# Designing a binder for a YgiT-type zinc finger domain, one trial at a time

The target is a YgiT-type zinc finger domain-containing protein from Bacteroidota; the sequence shown may be one domain of it. The binder is a minibinder of 89 residues. Every structure and every effect on binding described here is a structure-based prediction, not a measurement.

Target sequence: MKEELEINADDLAMIMGKKYDQINEIIDSCFCAHCTDRRTSIVNYKLYLNRLDDVILKGRCAKCNTPVNRYIETGENNEMACVAQHIRMIIKKYRKIKA

Starting binder sequence: GLEGLEVIYAVTVVSMRTGEEYVIQLYVDRETDRPYIFFATLDYGKPTSNLSEMPEAHRNRIRLLIREIEDELEEALEEYLEERAARQQ

Predicted starting complex, target first:
């Protein structure tokens, strides 16, 4: 079973800390399977935290609108993984209370 | 080689431990419709189907990520095959 938790941009900024300064470079350095030059920016994306404490952007190619995923291995950084785990706990508790 | 293969899905990955990037790509043989998974680093450009040719730092993460994206790989292949079948009408 795939466990992906939708997060927002503030969550990502918290997870990445100082590395969030790189986010625009990351967004602009995506591989597109369908574009001739294979390079694109991801647009109209949503953010997800997976069970590895990694962040996934799921969106569209800015050039041809085909689905594109961008993956940030935040779970491999101990400080980032710790923040991701806290965010997961807060979101699950908050969503359970609201339901 | 990549002769006769078409890339139909890719995910671009950056490590927050090392800052290094890699791509996992799904190719399909246009004649047989068989899928193949390839790997590349962005700095060196040439895809390989042999995981042992990727840097050691990426190998374990690539194995884990393939399991995480299995559904996306299957969906990409299904969409390709449906689109191809529609063109043959």
């Amino acid at each position: 079973m795939k466990e992906e938790l939708e997060i927002n941009a503030d969550d990502l900024a918290m997870i990445m800390g100082k590395k969030y300064d790189q986010i625009n470079e990351i967004i602009d350095s995506c591989f597109c399977a369908h574009c001739t030059d294979r390079r694109t920016s991801i647009v109209n994306y949503k953010l997800y935290l997976n069970r590895l404490d990694d962040v996934i952007l799921k969106g569209r190619c800015a050039k041809c609108n085909t689905p594109v995923n961008r993956y940030i291995e935040t779970g491999e950084n101990n400080e980032m993984a710790c923040v991701a785990q806290h965010i997961r706990m807060i979101i699950k508790k908050y969503r359970k209370i609201k339901a | 080689g990549l002769e006769g293969l078409e890339v139909i899905y890719a995910v671009t990955v950056v490590s927050m431990r090392t800052g290094e990037e890699y791509v996992i790509q799904l190719y399909v043989d246009r004649e047989t419709d068989r899928p193949y998974i390839f790997f590349a680093t962005l700095d060196y450009g040439k895809p390989t189907s042999n995981l042992s040719e990727m840097p050691e730092a990426h190998r374990n993460r690539i194995r884990l990520l393939i399991r995480e994206i299995e559904d996306e790989l299957e969906e990409a292949l299904e969409e390709y095959l449906e689109e191809r079948a529609a063109r043959q009408q």

The site on the target combines a strand, Asn69 to Glu73, with a loop around Phe31, a basic patch that includes Lys2, Arg51 and Lys58, and an acidic patch formed by Asp54, Glu73 and Glu76. The binder meets it with its first strand (around residues 7 to 15), parts of its second strand, a loop near residue 43 and one face of a helix (around residues 61 to 72). Each trial mutates the working design, which changes only when a variant is predicted to bind better.

## Trial 1: Arg61Pro/Leu65Trp/Glu68Asp

In the Arg61Pro/Leu65Trp/Glu68Asp variant, recognition of the target is predicted to be far poorer than in the working design, which stays unchanged. All three positions lie on the binder's helix. Arg61 forms salt bridges with target Asp54, Glu73 and Glu76; Pro61 only grazes the two glutamates. Trp65 still rests on Tyr71. Asp68 keeps the salt bridge with Arg51 but trades Leu52 for Asn50, and binder Glu72 loses its salt bridge with Lys2. Proline's lack of charge probably contributes, though the trial cannot separate the three mutations.

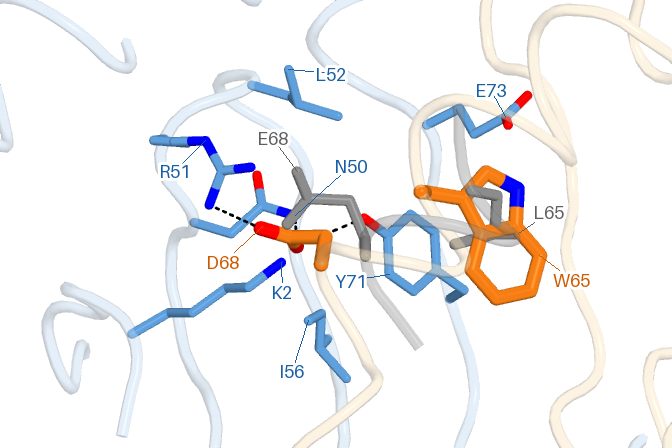
Close-up of Leu65Trp and Glu68Asp near target residues Asn50, Arg51, Leu52 and Tyr71, with the old side chains gray, the new ones orange and the target's residues blue. These views use one predicted model apiece and draw its polar contacts as dashes; some don't hold up in repeat predictions, and the text doesn't count them.

## Trial 2: Glu68Asp

Next to the working design, the Glu68Asp variant is predicted to bind the target about equally well, so it is not carried forward. Asp68 keeps its backbone hydrogen bond to target Lys2. It loses the salt bridge with Arg51 and the packing on Arg51 and Leu52, but gains hydrogen bonds to Asn50 and Tyr71. It also comes near Glu4, a like charge. The new polar contacts may offset the lost ones. On its own, this mutation does not reproduce the large loss of the first trial.

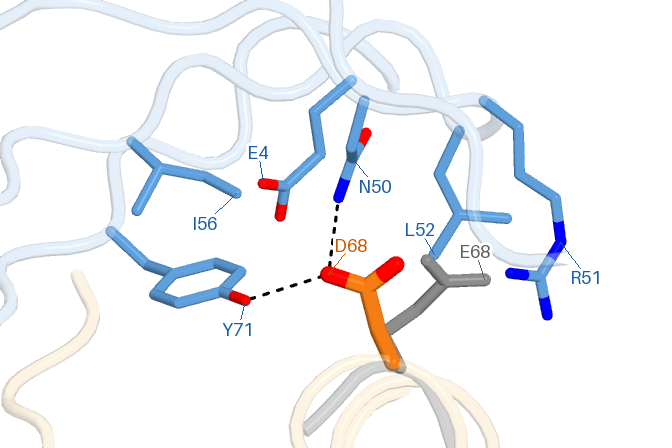
Close-up of Glu68Asp near target residues Glu4, Asn50, Arg51 and Tyr71.

## Trial 3: Val13Thr/Ser15Tyr/Met16Leu

Val13Thr/Ser15Tyr/Met16Leu leaves the binder's predicted hold on the target much looser, and the working design stands. On the first strand, Thr13 still covers target Tyr71 and Glu73 and adds hydrogen bonds to both, while Tyr15 settles against Glu76. In the loop that follows, Leu16 keeps Ile72 and Met80 but gives up packing on Lys19, Glu73 and Thr74, along with backbone hydrogen bonds to Glu73 and Asn77. Binder Arg61 also loses its salt bridge with Glu76. The contacts lost around residue 16 plausibly outweigh the polar gains.

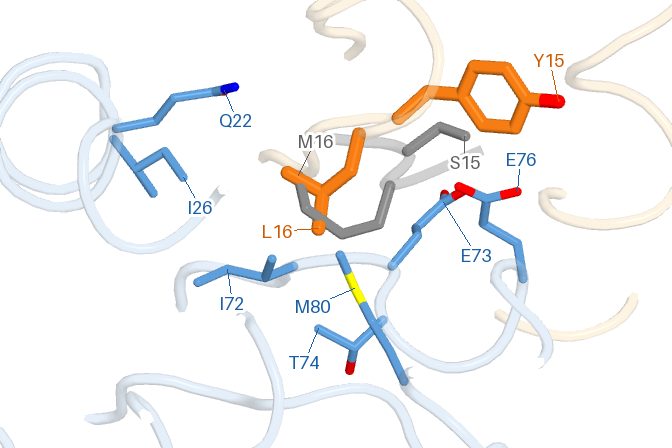
Close-up of Ser15Tyr and Met16Leu near target residues Ile72, Glu73, Thr74, Glu76 and Met80.

## Trial 4: Asp43Met

Asp43Met and predicted binding to the target: the direction is upward. Met43 is carried forward in a new working design. Residue 43 sits in a binder loop near the target's Phe31 and Arg38. Asp43 has no steady contact there, and Met43 does little more than brush Arg38. So slight a contact does not explain the gain.

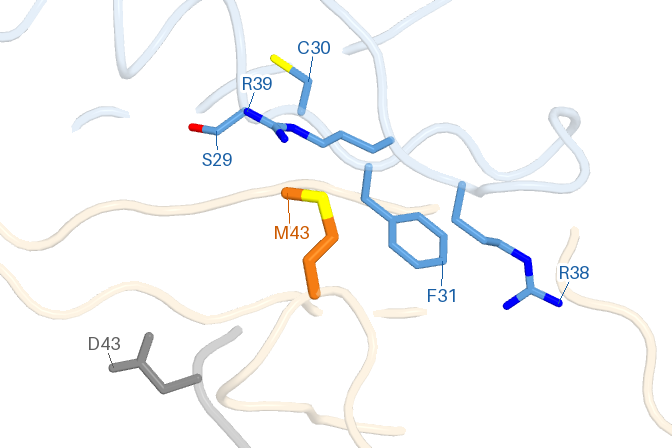
Close-up of Asp43Met near target residues Ser29, Phe31, Arg38 and Arg39, with the old binder laid onto the new pose.

## Trial 5: Val7Asp/Tyr9Trp/Met43Glu

In the Val7Asp/Tyr9Trp/Met43Glu variant, recognition of the target is predicted to be poorer than in the working design, which is kept. On the first strand, Asp7 stays against target Ala33 and gains a salt bridge with Arg38. Trp9, however, loses Tyr9's hydrogen bond to Asn69, and Glu43 touches nothing steadily. Farther off, binder Arg17 loses its salt bridge with Glu76. The new charge pair at residue 7 apparently does not make up for these losses.

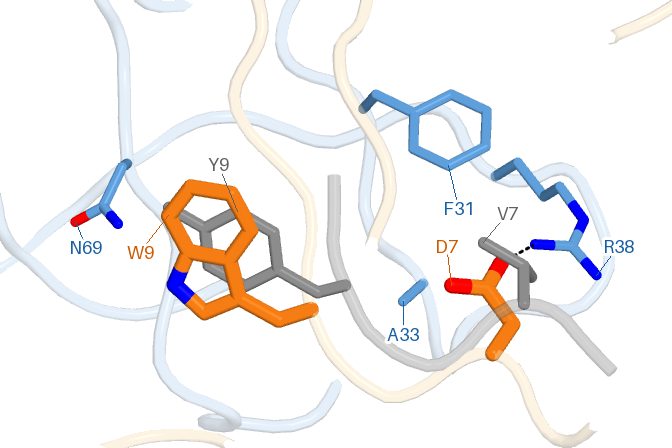
Close-up of Val7Asp and Tyr9Trp near target residues Ala33, Arg38 and Asn69.

## Trial 6: Thr12Asn/Met43Ser/Glu68Gln

Next to the working design, the Thr12Asn/Met43Ser/Glu68Gln variant is predicted to bind the target worse, and it is set aside. Asn12, mid-strand, keeps Thr12's hydrogen bonds and adds packing on target Phe31. Ser43 loses the light touch on Arg38. On the helix, Gln68 loses the salt bridge with Arg51 and only skims its neighbors, though binder Glu72 gains hydrogen bonds to Asn69 and Tyr71. Neutral glutamine cannot replace a salt bridge, but Asp68 also gave that bridge up at no predicted cost, so the cause stays open.

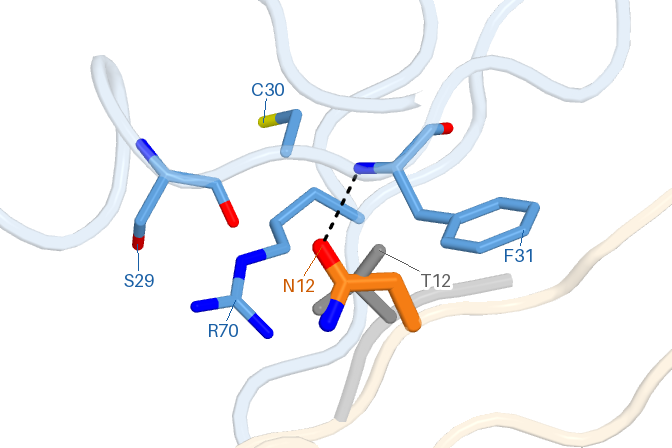
Close-up of Thr12Asn near target residues Cys30, Phe31 and Arg70.

## Trial 7: Leu65Met/Arg67Ala/Glu72His

Leu65Met/Arg67Ala/Glu72His leaves the binder's predicted hold on the target looser, so the working design does not change. All three mutations are on the helix. Met65 keeps target Tyr71 and adds Glu73. Ala67 gains a backbone hydrogen bond to Lys2, where Arg67 had no steady contact. His72 exchanges Glu72's salt bridge with Lys58 for hydrogen bonds to Lys58 and Glu4. Elsewhere, binder Ser15 loses a hydrogen bond to Glu76. Gains and losses look balanced, so the contacts do not explain the result.

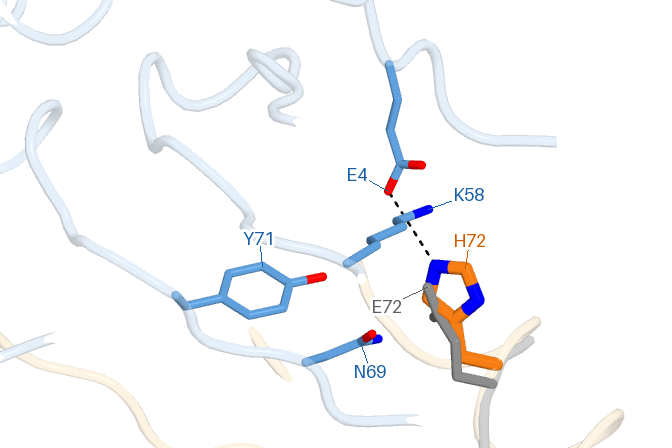
Close-up of Glu72His near target residues Glu4 and Lys58.

## Trial 8: Ala10Val/Tyr22Gln/Glu72Asp

Ala10Val/Tyr22Gln/Glu72Asp and predicted binding to the target: the direction is steeply downward. The working design remains. Val10, on the first strand, still packs against target Phe31 and adds backbone pairing with Asn69. On the second strand, Gln22 loses Tyr22's hydrogen bond to Glu73 and most of its contact. Asp72 exchanges a salt bridge with Lys58 for one with Lys2. Losing the large aromatic ring at residue 22 is a plausible cause, but it is not tested alone.

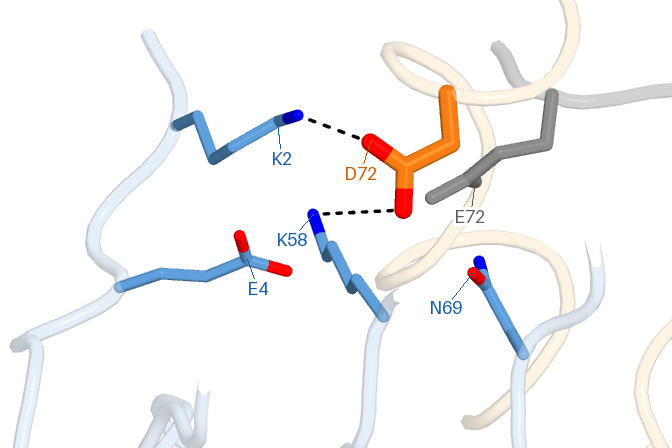
Close-up of Glu72Asp near target residues Lys2, Glu4 and Lys58.

## Trial 9: Val11Ala/Met43Leu/Leu64Ile

In the Val11Ala/Met43Leu/Leu64Ile variant, recognition of the target is predicted to be poorer than in the working design, which holds its place. Ala11, on the first strand, keeps target Tyr71 but loses Asn69. Leu43 now packs on Arg39, and Ile64, on the helix, rests more firmly on Leu52. Binder Ser15 loses its hydrogen bond to Glu76. Alanine's smaller side chain may leave Asn69 less well covered, and the two new contacts do not rescue the variant.

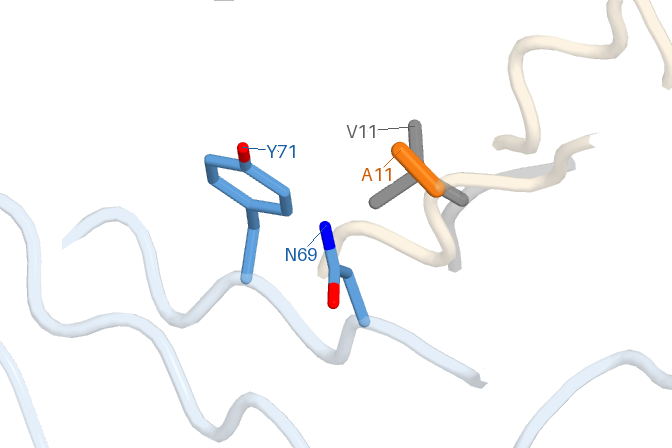
Close-up of Val11Ala near target residues Asn69 and Tyr71.

## Trial 10: Val13Glu/Arg17Lys/Glu68Arg

Next to the working design, the Val13Glu/Arg17Lys/Glu68Arg variant is predicted to bind the target far worse, and it is dropped. Its modelled placement is too uncertain for new contacts to be read. In the working design, Val13 packs on target Tyr71 and Glu73, Arg17 pairs with Glu76, and Glu68 pairs with Arg51. Like charges offer a likely reason: Glu13 would approach Glu73, and Arg68 would approach Arg51.

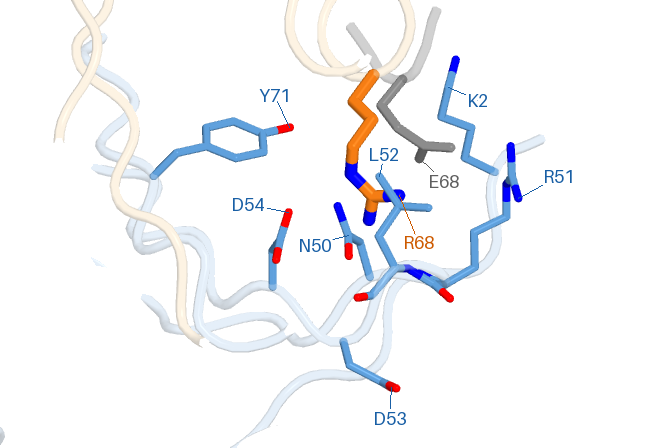
Close-up of Glu68Arg near target residues Lys2, Asn50, Arg51 and Leu52, with the variant laid onto the earlier design's pose.

## Trial 11: Val13His/Met43Tyr/Arg61Glu

Val13His/Met43Tyr/Arg61Glu leaves the binder's predicted hold on the target much looser, and the working design is retained. Again the model settles on no dependable placement, so the new side chains' contacts are unknown. What is at stake is clear from the old ones: Val13 covers target Tyr71 and Glu73, and Arg61 forms salt bridges with Asp54, Glu73 and Glu76. Glu61 would set a negative charge among those three acids, a likely source of repulsion.

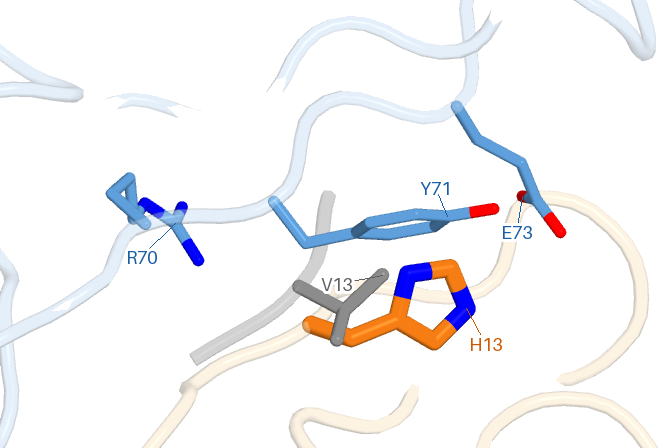
Close-up of Val13His near target residues Arg70, Tyr71 and Glu73.

## Trial 12: Val7Leu/Val14Ile/Leu65Ile

Val7Leu/Val14Ile/Leu65Ile and predicted binding to the target: the direction is upward. All three mutations enter the working design. On the first strand, Leu7 keeps target Ala33 and adds Phe31, while Ile14 retains Val14's contacts with Ile26, Arg70 and Ile72 and its backbone pairing. On the helix, Ile65 keeps Tyr71 and adds Glu73. A few contacts elsewhere disappear, including binder Val11 on Tyr71. The longer nonpolar side chain at residue 7 may help by reaching Phe31, but the three shares cannot be separated.

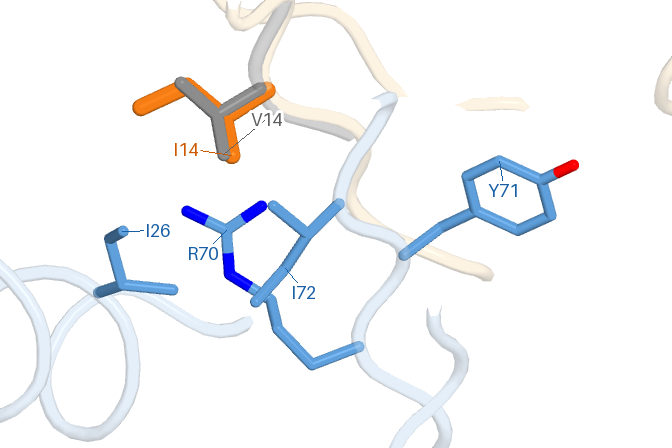
Close-up of Val14Ile near target residues Ile26, Arg70 and Ile72.

## Trial 13: Thr12Ser/Leu42Pro/Glu72Asp

In the Thr12Ser/Leu42Pro/Glu72Asp variant, recognition of the target is predicted to improve over the working design, and all three mutations are carried forward. Ser12 gives up Thr12's side-chain hydrogen bond to the backbone of target Phe31 but gains backbone pairing with Asn69. Pro42, in the loop, has no steady contact, as before. Asp72 keeps the salt bridges with Lys2 and Lys58. Nearby, binder Tyr9 packs on Asn69, Val11 regains Tyr71, and Tyr44 hydrogen-bonds to the backbone of Cys30. These added contacts fit the gain without assigning it to one mutation.

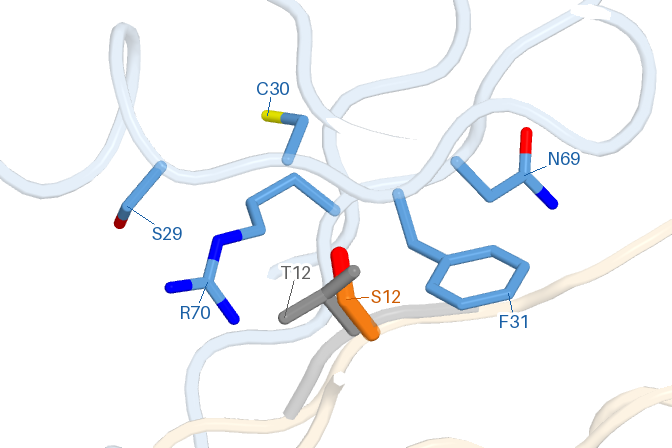
Close-up of Thr12Ser near target residues Cys30, Phe31, Asn69 and Arg70.

## Trial 14: Ser12Thr/Met43Asp/Asp72Glu

Next to the working design, the Ser12Thr/Met43Asp/Asp72Glu variant is predicted to bind the target worse, and it is rejected. Thr12 recovers the hydrogen bond to Phe31's backbone but loses the pairing with target Asn69. Met43, which by now packs on Ser29 and Phe31, gives way to an Asp43 with no steady contact. Glu72 keeps both salt bridges. A charged side chain is a poor match for aromatic Phe31, which may be part of the reason.

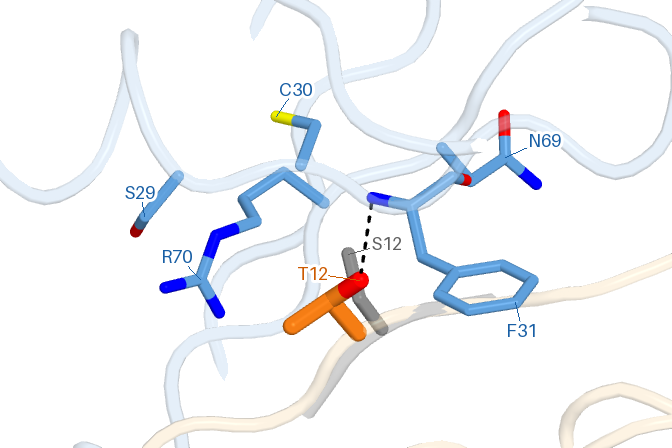
Close-up of Ser12Thr near target residues Cys30, Phe31, Asn69 and Arg70.

## Trial 15: Asp72Met

Asp72Met leaves the binder's predicted hold on the target about as it was, so Asp72 stays in the working design. Met72 loses the salt bridges with target Lys2 and Lys58 and packs on Lys58 instead. Binder Arg67 gains a backbone hydrogen bond to Lys2, while Tyr9 and Ser12 each lose a contact with Asn69. Removing the acid also removes a like charge close to Glu4, which may help balance the lost salt bridges.

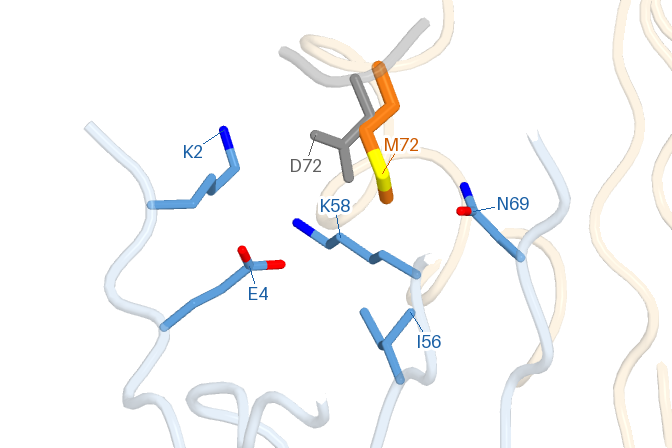
Close-up of Asp72Met near target residues Lys2, Glu4 and Lys58.

## Trial 16: Tyr9Gly/Ala10Tyr/Glu68Trp

Tyr9Gly/Ala10Tyr/Glu68Trp and predicted binding to the target: the direction is steeply downward. The working design is unaltered. Gly9 loses Tyr9's hydrogen bond and packing on target Asn69. Tyr10 spreads over Phe31, Cys32 and Ala33, and Trp68 covers several residues around Leu52 but drops the salt bridge with Arg51. Binder Ser12 also loses its pairing with Asn69. With no side chain, glycine cannot hold Asn69 as tyrosine does; this probably matters, and more contact elsewhere does not compensate.

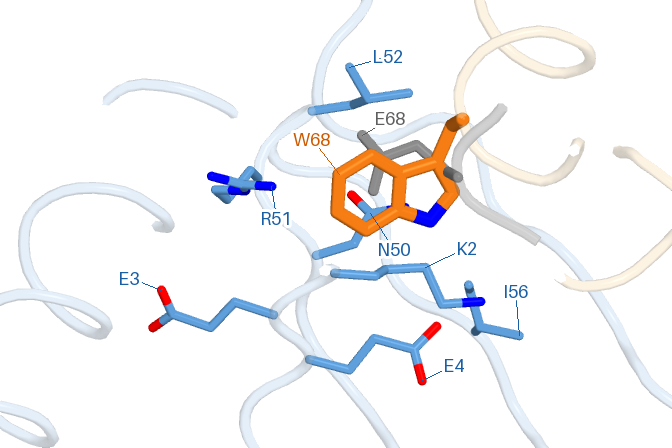
Close-up of Glu68Trp near target residues Lys2, Glu3, Asn50, Arg51 and Leu52.

## Trial 17: Ser12Thr/Ile14Val/Met43Gly

In the Ser12Thr/Ile14Val/Met43Gly variant, recognition of the target is predicted to be poorer than in the working design, which is kept. Thr12 again trades the pairing with target Asn69 for a hydrogen bond to Phe31's backbone. Val14 makes the same contacts as Ile14. Gly43 no longer covers Ser29 and Phe31, and binder Tyr44 loses its hydrogen bond to Cys30's backbone. The missing side chain at residue 43 is a reasonable, though unisolated, explanation.

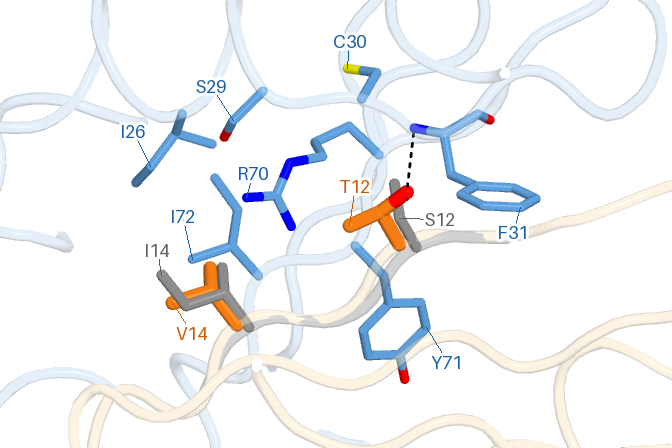
Close-up of Ser12Thr and Ile14Val near target residues Ile26, Phe31, Arg70 and Ile72.

## Trial 18: Gln25Phe/Glu70Gln/Asp72Arg

Next to the working design, the Gln25Phe/Glu70Gln/Asp72Arg variant is predicted to bind the target worse, and it is not adopted. Phe25, on the second strand, stays against target Phe31, and residue 70 has no steady contact before or after. Arg72 loses both salt bridges and merely skims Pro67 and Asn69. Binder Tyr9 and Ser12 lose contacts with Asn69 as well. A positive charge suits a site beside Lys2 and Lys58 poorly, which may explain part of the loss.

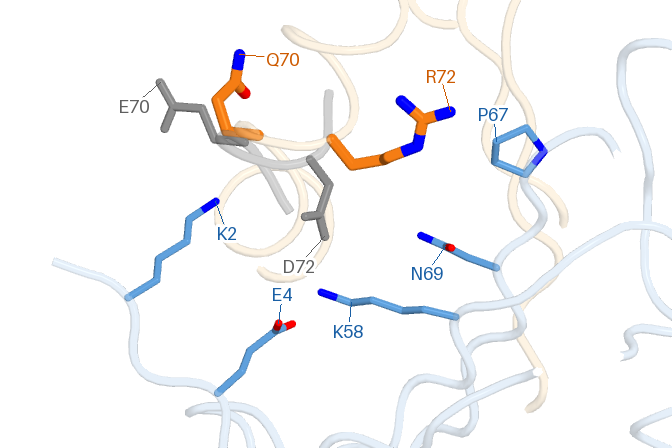
Close-up of Glu70Gln and Asp72Arg near target residues Lys2, Lys58, Pro67 and Asn69.

## Trial 19: Tyr44His

Tyr44His leaves the binder's predicted hold on the target about as it was, and Tyr44 is retained. In the loop, His44 still packs on target Phe31, Arg38 and Arg39. It exchanges the hydrogen bond to Cys30's backbone for one to Arg39, while binder Ser12 gains contact with Phe31. Both side chains are aromatic and can hydrogen-bond, which may be why they are interchangeable here.

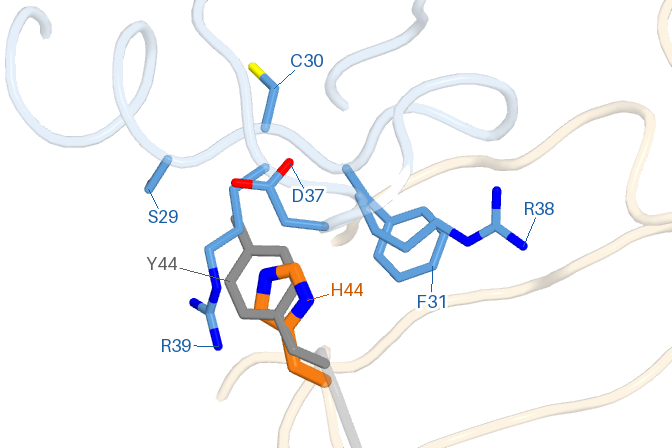
Close-up of Tyr44His near target residues Cys30, Phe31, Arg38 and Arg39.

## The best design

The best design is the one reached with Thr12Ser/Leu42Pro/Glu72Asp. It also carries Asp43Met and Val7Leu/Val14Ile/Leu65Ile, and it is predicted to bind far better than the starting binder.

Final binder sequence: GLEGLELIYAVSVISMRTGEEYVIQLYVDRETDRPYIFFATPMYGKPTSNLSEMPEAHRNRIRLIIREIEDDLEEALEEYLEERAARQQ

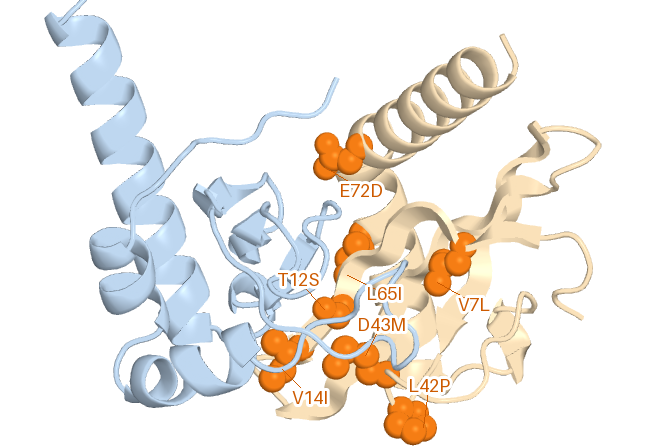
The whole final complex, with the target pale blue, the binder pale orange and the side chains that differ from the start shown as orange spheres.

## What this target wants from a binder

The predictions favor a first strand whose backbone pairs with target residues Asn69 to Glu73. Its side chains are best nonpolar at residues 7, 11, 13 and 14. Threonine, glutamate and histidine at residue 13 all appear in variants with large predicted losses, though never alone. Tyrosine suits residue 9, beside Asn69, and serine at residue 12 accompanies better predictions than threonine.

Around Phe31, methionine at residue 43 is favored. Its gain over aspartate is seen in isolation, while every other replacement there comes in a poorer group. Residue 44 accepts tyrosine or histidine.

On the helix, arginine at residue 61 faces three target acids, and both variants that remove it are predicted to be far worse. Residue 68 tolerates glutamate or aspartate. Residue 72 tolerates an acid or methionine, so its salt bridges seem helpful but not essential.

What to avoid is charge facing like charge: an acid near Glu73 or the acidic patch, or a base near Arg51, Lys2 and Lys58. It also seems unwise to shrink side chains that cover Asn69 or Phe31, or to count on a new contact to repay the loss of an established one.